A nanobody against a DUF4440 domain-containing protein

The surface that the nanobody covered was mostly a face of beta strands, with a few neighbouring loops, on a DUF4440 domain-containing protein from Euryarchaeota. It mixed hydrophobic side chains with polar and charged ones.

Target sequence, possibly one domain of the protein: MTLPGTPGPLATVLLAHEKARARAWKEKNTRALDVLLAPDFVEINALGRFSKKEVLKTLLPSLTLHEFIISDPRMVVASPDAAVLIYQCIEDITLKGQRIFGTFHVAAHYAKRENKWVLLVWQITPVSC

Starting nanobody sequence: QVQLVESGGGLVQAGGSLRLSCAASGYTFSRLTMGWYRQAPGKERELVAGISAGDGKAYYADSVKGRFTISRDNAKNTVYLQMNSLKPEDTAVYYCAAGDPPSMFTTYWGQGTQVTVSS

Here is the predicted structure of the unmutated complex.
């Protein structure tokens, strides 16, 4: 555990994973995304709840990610092998011909499995003021 | 419905400055994620700068970082784009955009204002 205001080694790793996840979405890189996601991965968003298979085969082809900008990251550590990275983002996407632009909160739940950090649950919620 | 009206566009020499304004009405402005997009002929509309609803965090495309500044005035329901050190490649129609994801999965757009930067 590092001091407040200084990102620790784990927080740096998980933030890099989140940036890699966004890059895989932008590039529609199914293999890169597959490596990042746990086999039992679940995404929860305003459209519903999606399994890894549904994300890779349905969401990824139907959604274009233009920009995903992370700010104010913090981490909640559950155990040496489980942590949640929480952050705010600006997201710019096209879905079914609609351009969606907004501010969201993300909870990205990571677990260390077979000596590798993988994304278990990814939840995104619109910012409500 | 959100209505957005841009102003401040025009013709300017390279190296010059312009300030774009966008007045928003028909909604609670503080809940909106505000942004400026631009579209040059033959190119896709791209996000140039954005400012979040929550913490007011600003985003800038790499091509404008350090030259453009986005700001918002919630009392006036207005978002601004200060554009300094303008280049011919900044020539485009600039659109004000507003996002309110809880209401709809749709971005609201202004009609756009032309910015032309001559050599």

All structures and binding effects here were model predictions, and experiments might show something different. Residues are numbered sequentially along each chain, not by an antibody scheme. Each trial made one or more replacements in the incumbent, the best nanobody up to that point, and was compared with it.

1. The trial was G54H, and predicted affinity for the target worsened greatly. The binder's G54, in CDR2, had made no steady contact. Histidine reached target V127, but the neighbouring binder A53 lost its backbone hydrogen bond to target T103. Glycine permits backbone angles that other residues resist, so the loop may have needed it to keep its shape. The incumbent stayed.

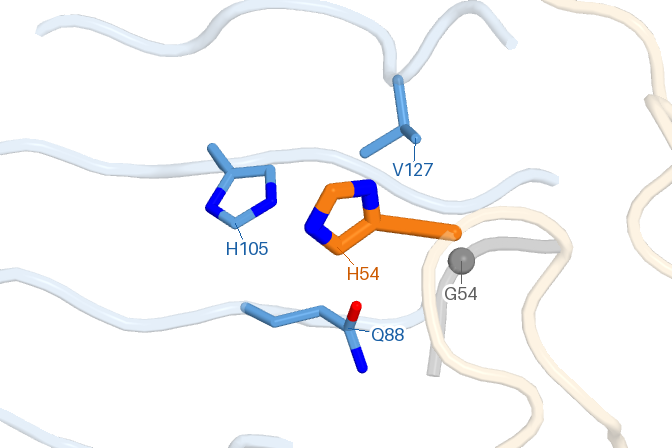
G54H near target Q88, H105 and V127, with the old side chain gray, the new one orange and target residues blue. These views use one predicted model apiece and draw its polar contacts as dashes; only those that persist from model to model count as bonds in the text.

2. Owing to G35M, the modelled complex weakened sharply. G35, in the binder's CDR1, had only grazed target F101. Methionine lay against target I90, but the nanobody now sat in a different pose, which suggested that the original arrangement had no room for a long side chain. Glycine was kept.

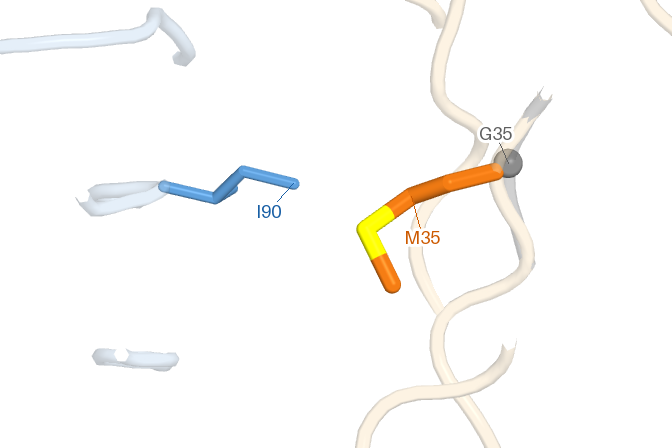
G35M with target I90, the old binder laid onto the new pose.

3. Carrying G35P, the complex appeared far less stable in the model than the incumbent. The light contact with target F101 gave way to a pose too uncertain to read. Proline adds bulk and removes a backbone hydrogen-bond donor, and either could have disturbed this position. It was discarded.

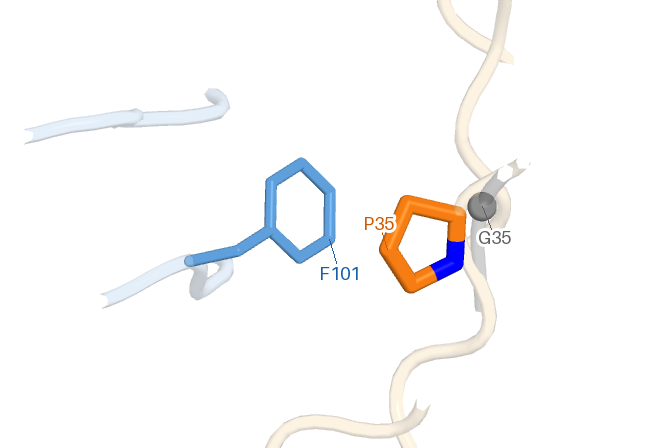
G35P with target F101.

4. Next came G35H, for which predicted affinity fell steeply. The nanobody could not be placed reliably, and the incumbent stood. Since chemically different residues had all fared badly here, the simplest inference was that glycine's lack of a side chain left space for target F101.

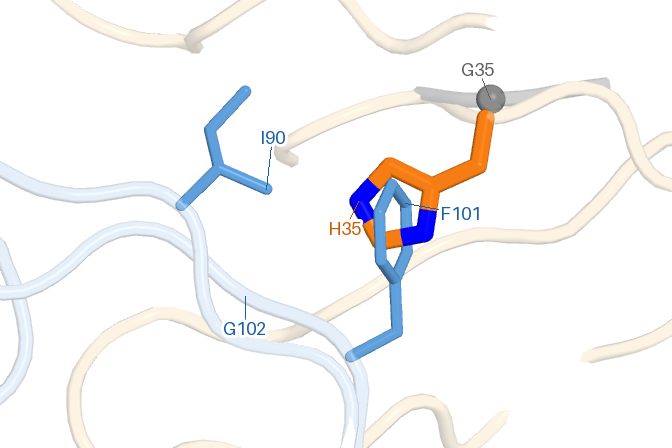
G35H with target I90, F101 and G102, the variant laid onto the earlier pose.

5. With T107K, the computed complex weakened. The binder's T107, in CDR3, had paired backbone to backbone with target R99 and hydrogen-bonded through its side chain to the backbones of R99 and F101. Lysine merely rested against R99, bringing like charges together. Binder K57 gained a salt bridge to target D72, but binder T33 and A53 lost hydrogen bonds to target T103. Threonine, whose short hydroxyl-bearing side chain probably suited the exposed strand edge, remained.

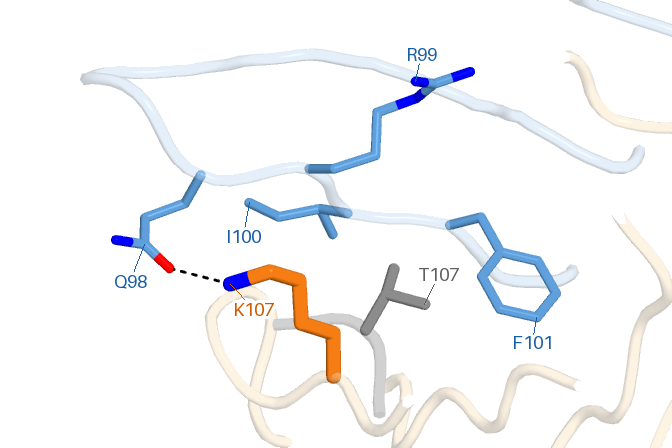
T107K with target Q98, R99, I100 and F101.

6. Bearing Y59I, the complex was predicted to be less stable than the incumbent. The binder's Y59, in CDR2, had lain against target E67 and I69 and hydrogen-bonded to E67. Isoleucine touched target I69 and I90 but could offer no such bond. Hydrophobic contact alone apparently did not replace the tyrosine, which was retained.

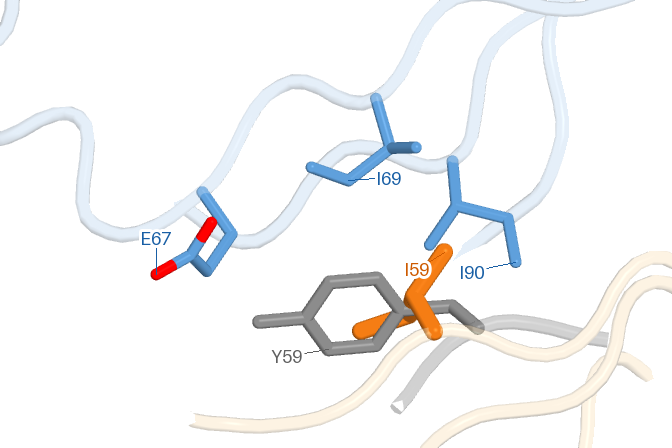
Y59I with target E67, I69 and I90.

7. This trial combined S52D/G99D/D100E, and predicted affinity worsened greatly. The binder's S52 had hydrogen-bonded to target Q88 and touched I90 and T103, while its G99 and D100 had brushed target F101. No dependable pose emerged for the variant. New carboxylates beside hydrophobic residues may have been costly, but no single replacement could be blamed, and none was kept.

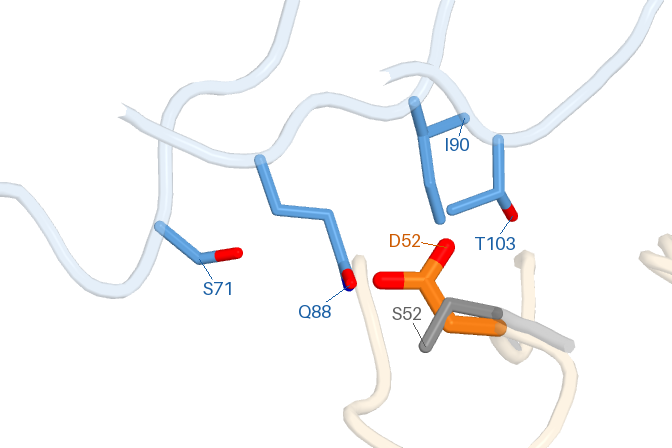
S52D with target S71, Q88, I90 and T103, the variant laid onto the earlier pose.

8. Owing to S103R, the modelled complex strengthened. Serine at this CDR3 position had no lasting contact, whereas arginine was long enough to hydrogen-bond to target S128. Binder Y59 also gave up its bond to target E67 and spread over S71, C89 and I90, while binder A53 and D55 lost hydrogen bonds. The gain may therefore have reflected both extra reach and a resettled interface. This variant became the incumbent.

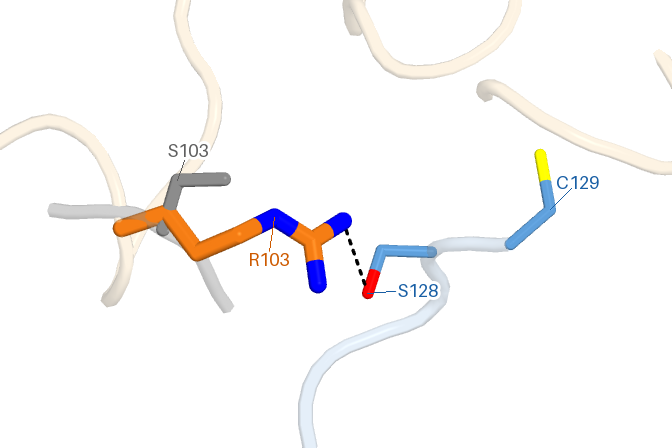
S103R with target S128 and C129.

9. Carrying G50R/D55Y/Y59P, the complex appeared far less stable in the model. In the binder's CDR2, G50 had skimmed target I90, D55 had skimmed Q88, and Y59 had covered a broad patch around them. The variant had no trustworthy pose and was dropped. Crowding by arginine and loss of the tyrosine ring were both plausible causes, which this trial could not separate.

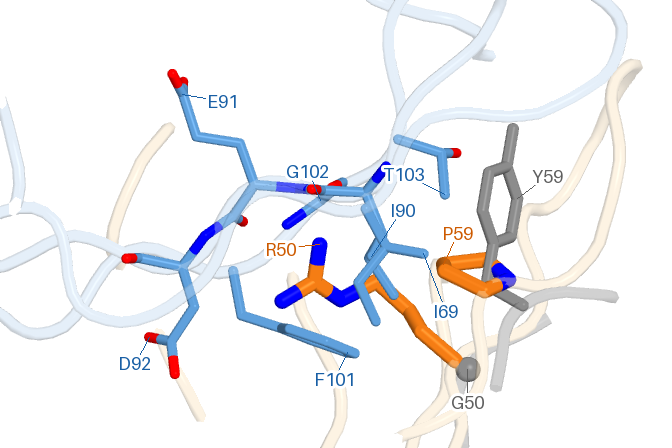
Y59P and G50R with target I69, I90, E91, D92, F101, G102 and T103, the variant laid onto the earlier pose.

10. The next replacement was T33S, and predicted affinity was roughly maintained. The binder's T33, in CDR1, had touched target F101, G102 and T103, hydrogen-bonding to both the side chain and backbone of T103. Serine kept the F101 contact and the side-chain bond, suggesting that the hydroxyl mattered more than the methyl group. With no clear gain, threonine stayed.

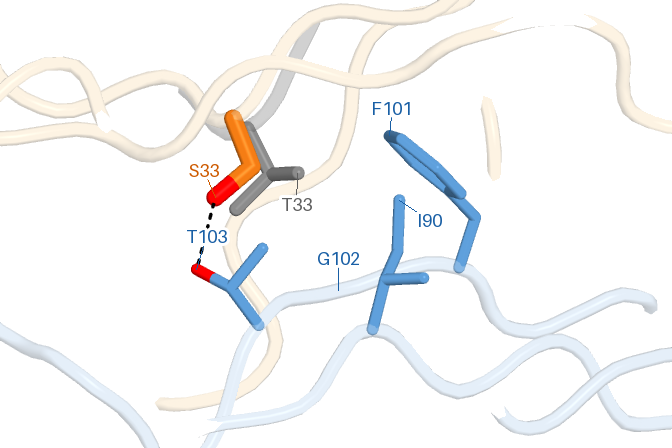
T33S with target I90, F101, G102 and T103.

11. With K57D, the computed complex weakened. The binder's K57, in CDR2, had hydrogen-bonded to target S71, and aspartate bonded to Q88 instead. The charge reversal put an acid in the neighbourhood of target D72, and repulsion may have outweighed the new contacts that appeared around target V127 and S128. Lysine was retained.

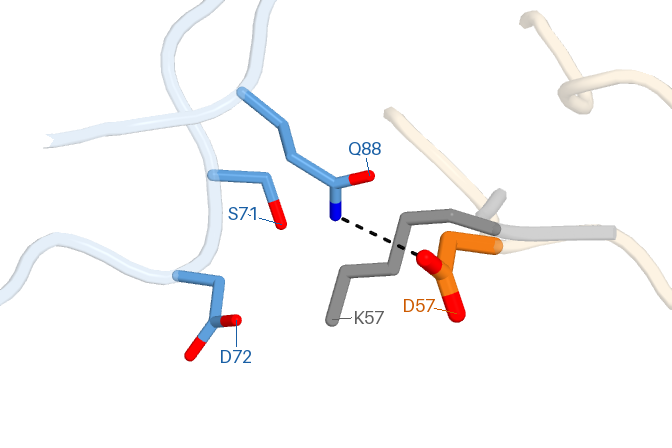
K57D with target S71, D72 and Q88.

12. Bearing R31S, the complex was predicted to be more stable than the incumbent. Both residues at this CDR1 position only grazed target C129, so local contacts did not explain the result. Elsewhere, the backbone of binder R45 gained a hydrogen bond to target R99 and binder Y59 gained one to S71, while binder T33 lost its bond to the target T103 backbone. R31S was carried forward.

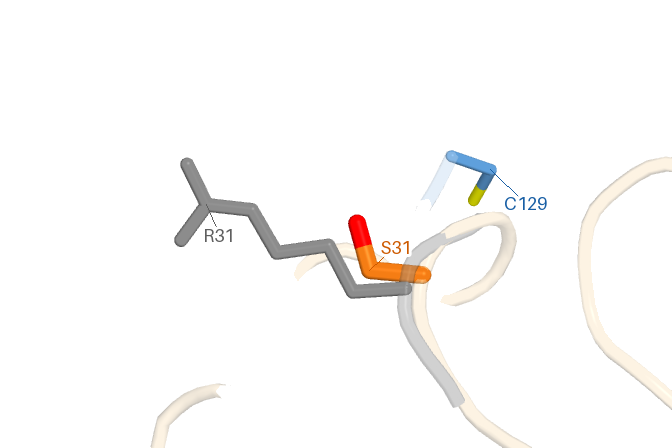
R31S with target C129.

13. This trial joined A53P/P101S/F105G, and predicted affinity improved. Binder A53 had barely reached target C129, whereas proline sat against V127. In CDR3, serine gave up the contacts of P101 with target F101, G102 and F104, and position 105 stayed only lightly in touch with target Q98 and I100. Binder T33 regained its bond to the target T103 backbone and binder M104 met target L47, although binder T107 lost its backbone pairing with R99. A stiffer CDR2 and a more pliable CDR3 may have fitted better, but the credit belonged to the set, which formed the new incumbent.

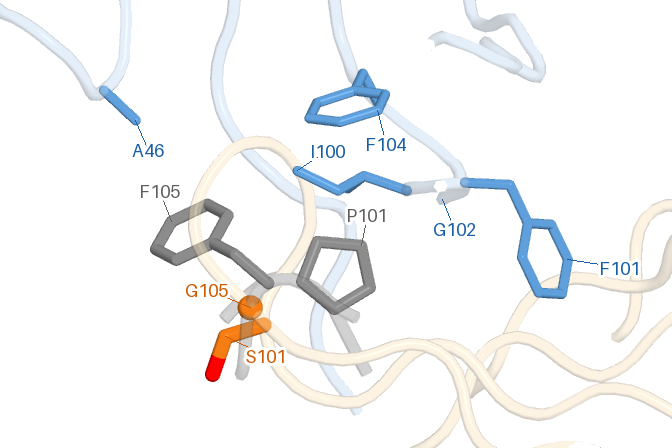
P101S and F105G with target A46, I100, F101, G102 and F104.

14. Owing to S101W/M104V/T107Y, the modelled complex weakened sharply. In CDR3, tryptophan reached target A46, I100, F104 and P126, where serine had held no steady contact. However, valine lost methionine's hold on target A46 and L47, tyrosine lost threonine's bond to the target R99 backbone, and binder T33 lost its bonds to target T103. The added bulk may have displaced these anchors, though the individual effects were unresolved. The set was discarded.

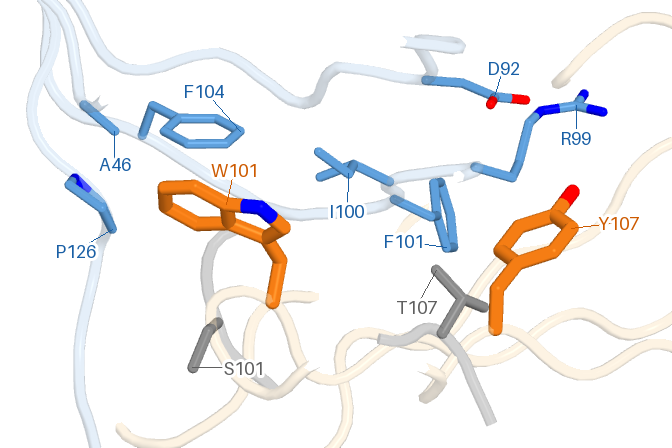
S101W and T107Y with target A46, D92, R99, I100, F101, F104 and P126.

15. Carrying K57R/S101R/R103Q, the complex appeared about as stable in the model as the incumbent. R57 preserved the salt bridge that K57 by now made with target D72, and position 101 still made no steady contact. The binder's R103 had come to form salt bridges with target E43 and E91. Glutamine traded them for a hydrogen bond to the target A46 backbone and still touched F104. Gains and losses may have cancelled, and the incumbent stood.

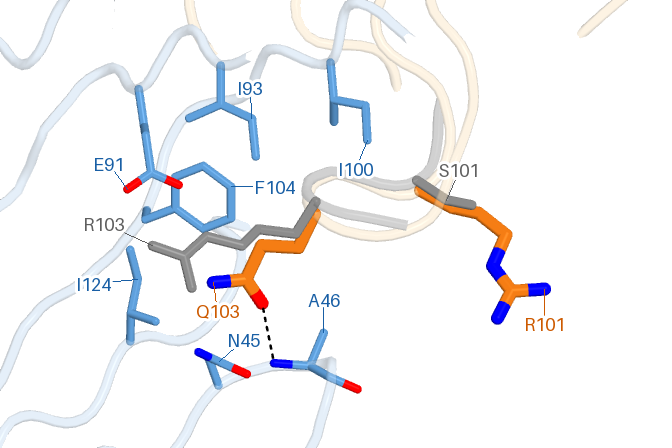
R103Q and S101R with target N45, A46, E91, I93, I100, F104 and I124.

16. Next came T107E, for which predicted affinity worsened. Glutamate lay against target R99 and F101 but lost threonine's hydrogen bond to the R99 backbone. Lysine had lost that bond too, so the short hydroxyl side chain seemed to matter more than either charge. Threonine remained.

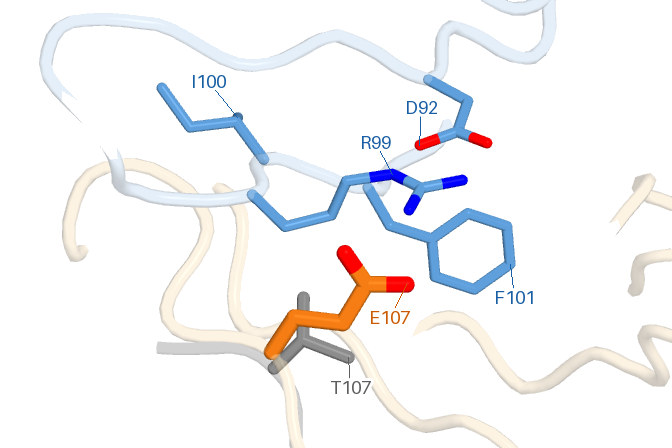
T107E with target D92, R99, I100 and F101.

17. With Y59V, the computed complex weakened. Tyrosine had spanned target I69, S71, Q88, C89, I90 and T103, hydrogen-bonding to S71 and the C89 backbone. Valine touched only I69 and I90, much as isoleucine had. The site appeared to favor a broad ring with a polar tip, and Y59 stayed.

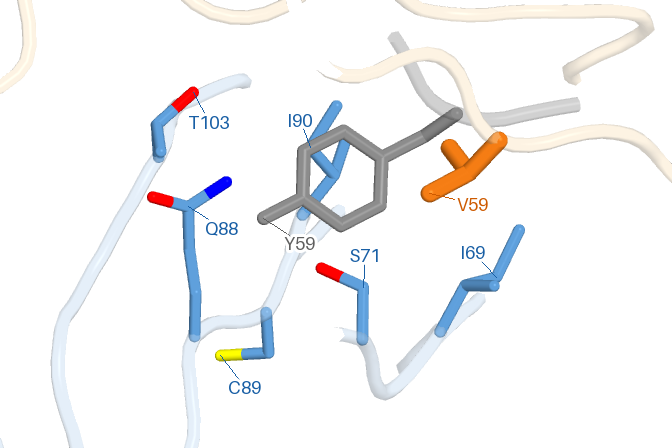
Y59V with target I69, S71, Q88, C89, I90 and T103.

18. Bearing S30R, the complex was predicted to be about as stable as the incumbent. Either residue at this CDR1 position only brushed target C129, and binder M104 lost its contact with target L47. The position seemed too peripheral for the longer side chain to help, so the replacement was not kept.

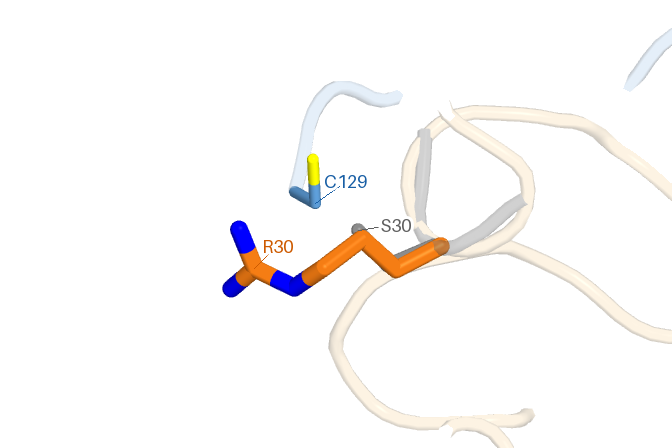
S30R with target C129.

The best design overall came from trial 13 and carried R31S/A53P/P101S/S103R/F105G. It was predicted to bind far better than the starting nanobody, with a confidently modelled interface.

Final nanobody sequence: QVQLVESGGGLVQAGGSLRLSCAASGYTFSSLTMGWYRQAPGKERELVAGISPGDGKAYYADSVKGRFTISRDNAKNTVYLQMNSLKPEDTAVYYCAAGDSPRMGTTYWGQGTQVTVSS

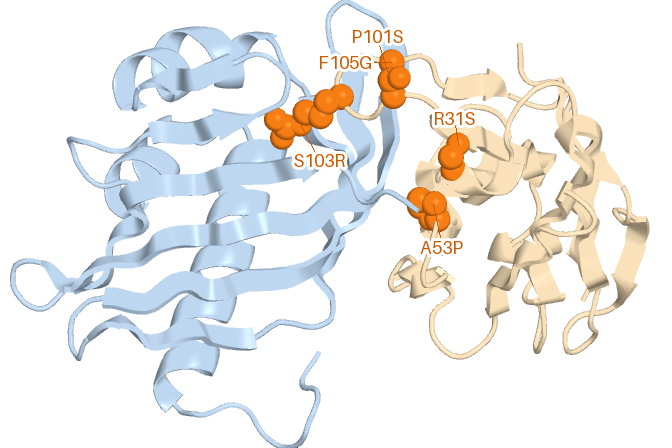
The final complex, with the target pale blue, the binder pale orange and side chains that differ from the start as orange spheres.

The predictions favored a binder that fitted closely around target F101 and hydrogen-bonded to the strands there. On the binder, that meant a small hydroxyl residue at 33 for target T103, threonine at 107 for the R99 backbone, and tyrosine at 59 across I69, S71, C89 and I90. A positive side chain at 57 suited target D72. Arginine at 103 reached target E43 and E91, although glutamine was tolerated alongside other replacements. Binder P53, P102 and M104 supplied hydrophobic contact, while framework Y37, L47 and W109 met target D92, I90 and R99 respectively, though most of these were never varied alone.

The predictions disfavored giving up the binder's glycines at 35 and 54, or placing small aliphatic residues at 59, an acid at 57 or long charged side chains at 107. Added contact tended not to help when it cost the hydrogen bonds to the target's strands.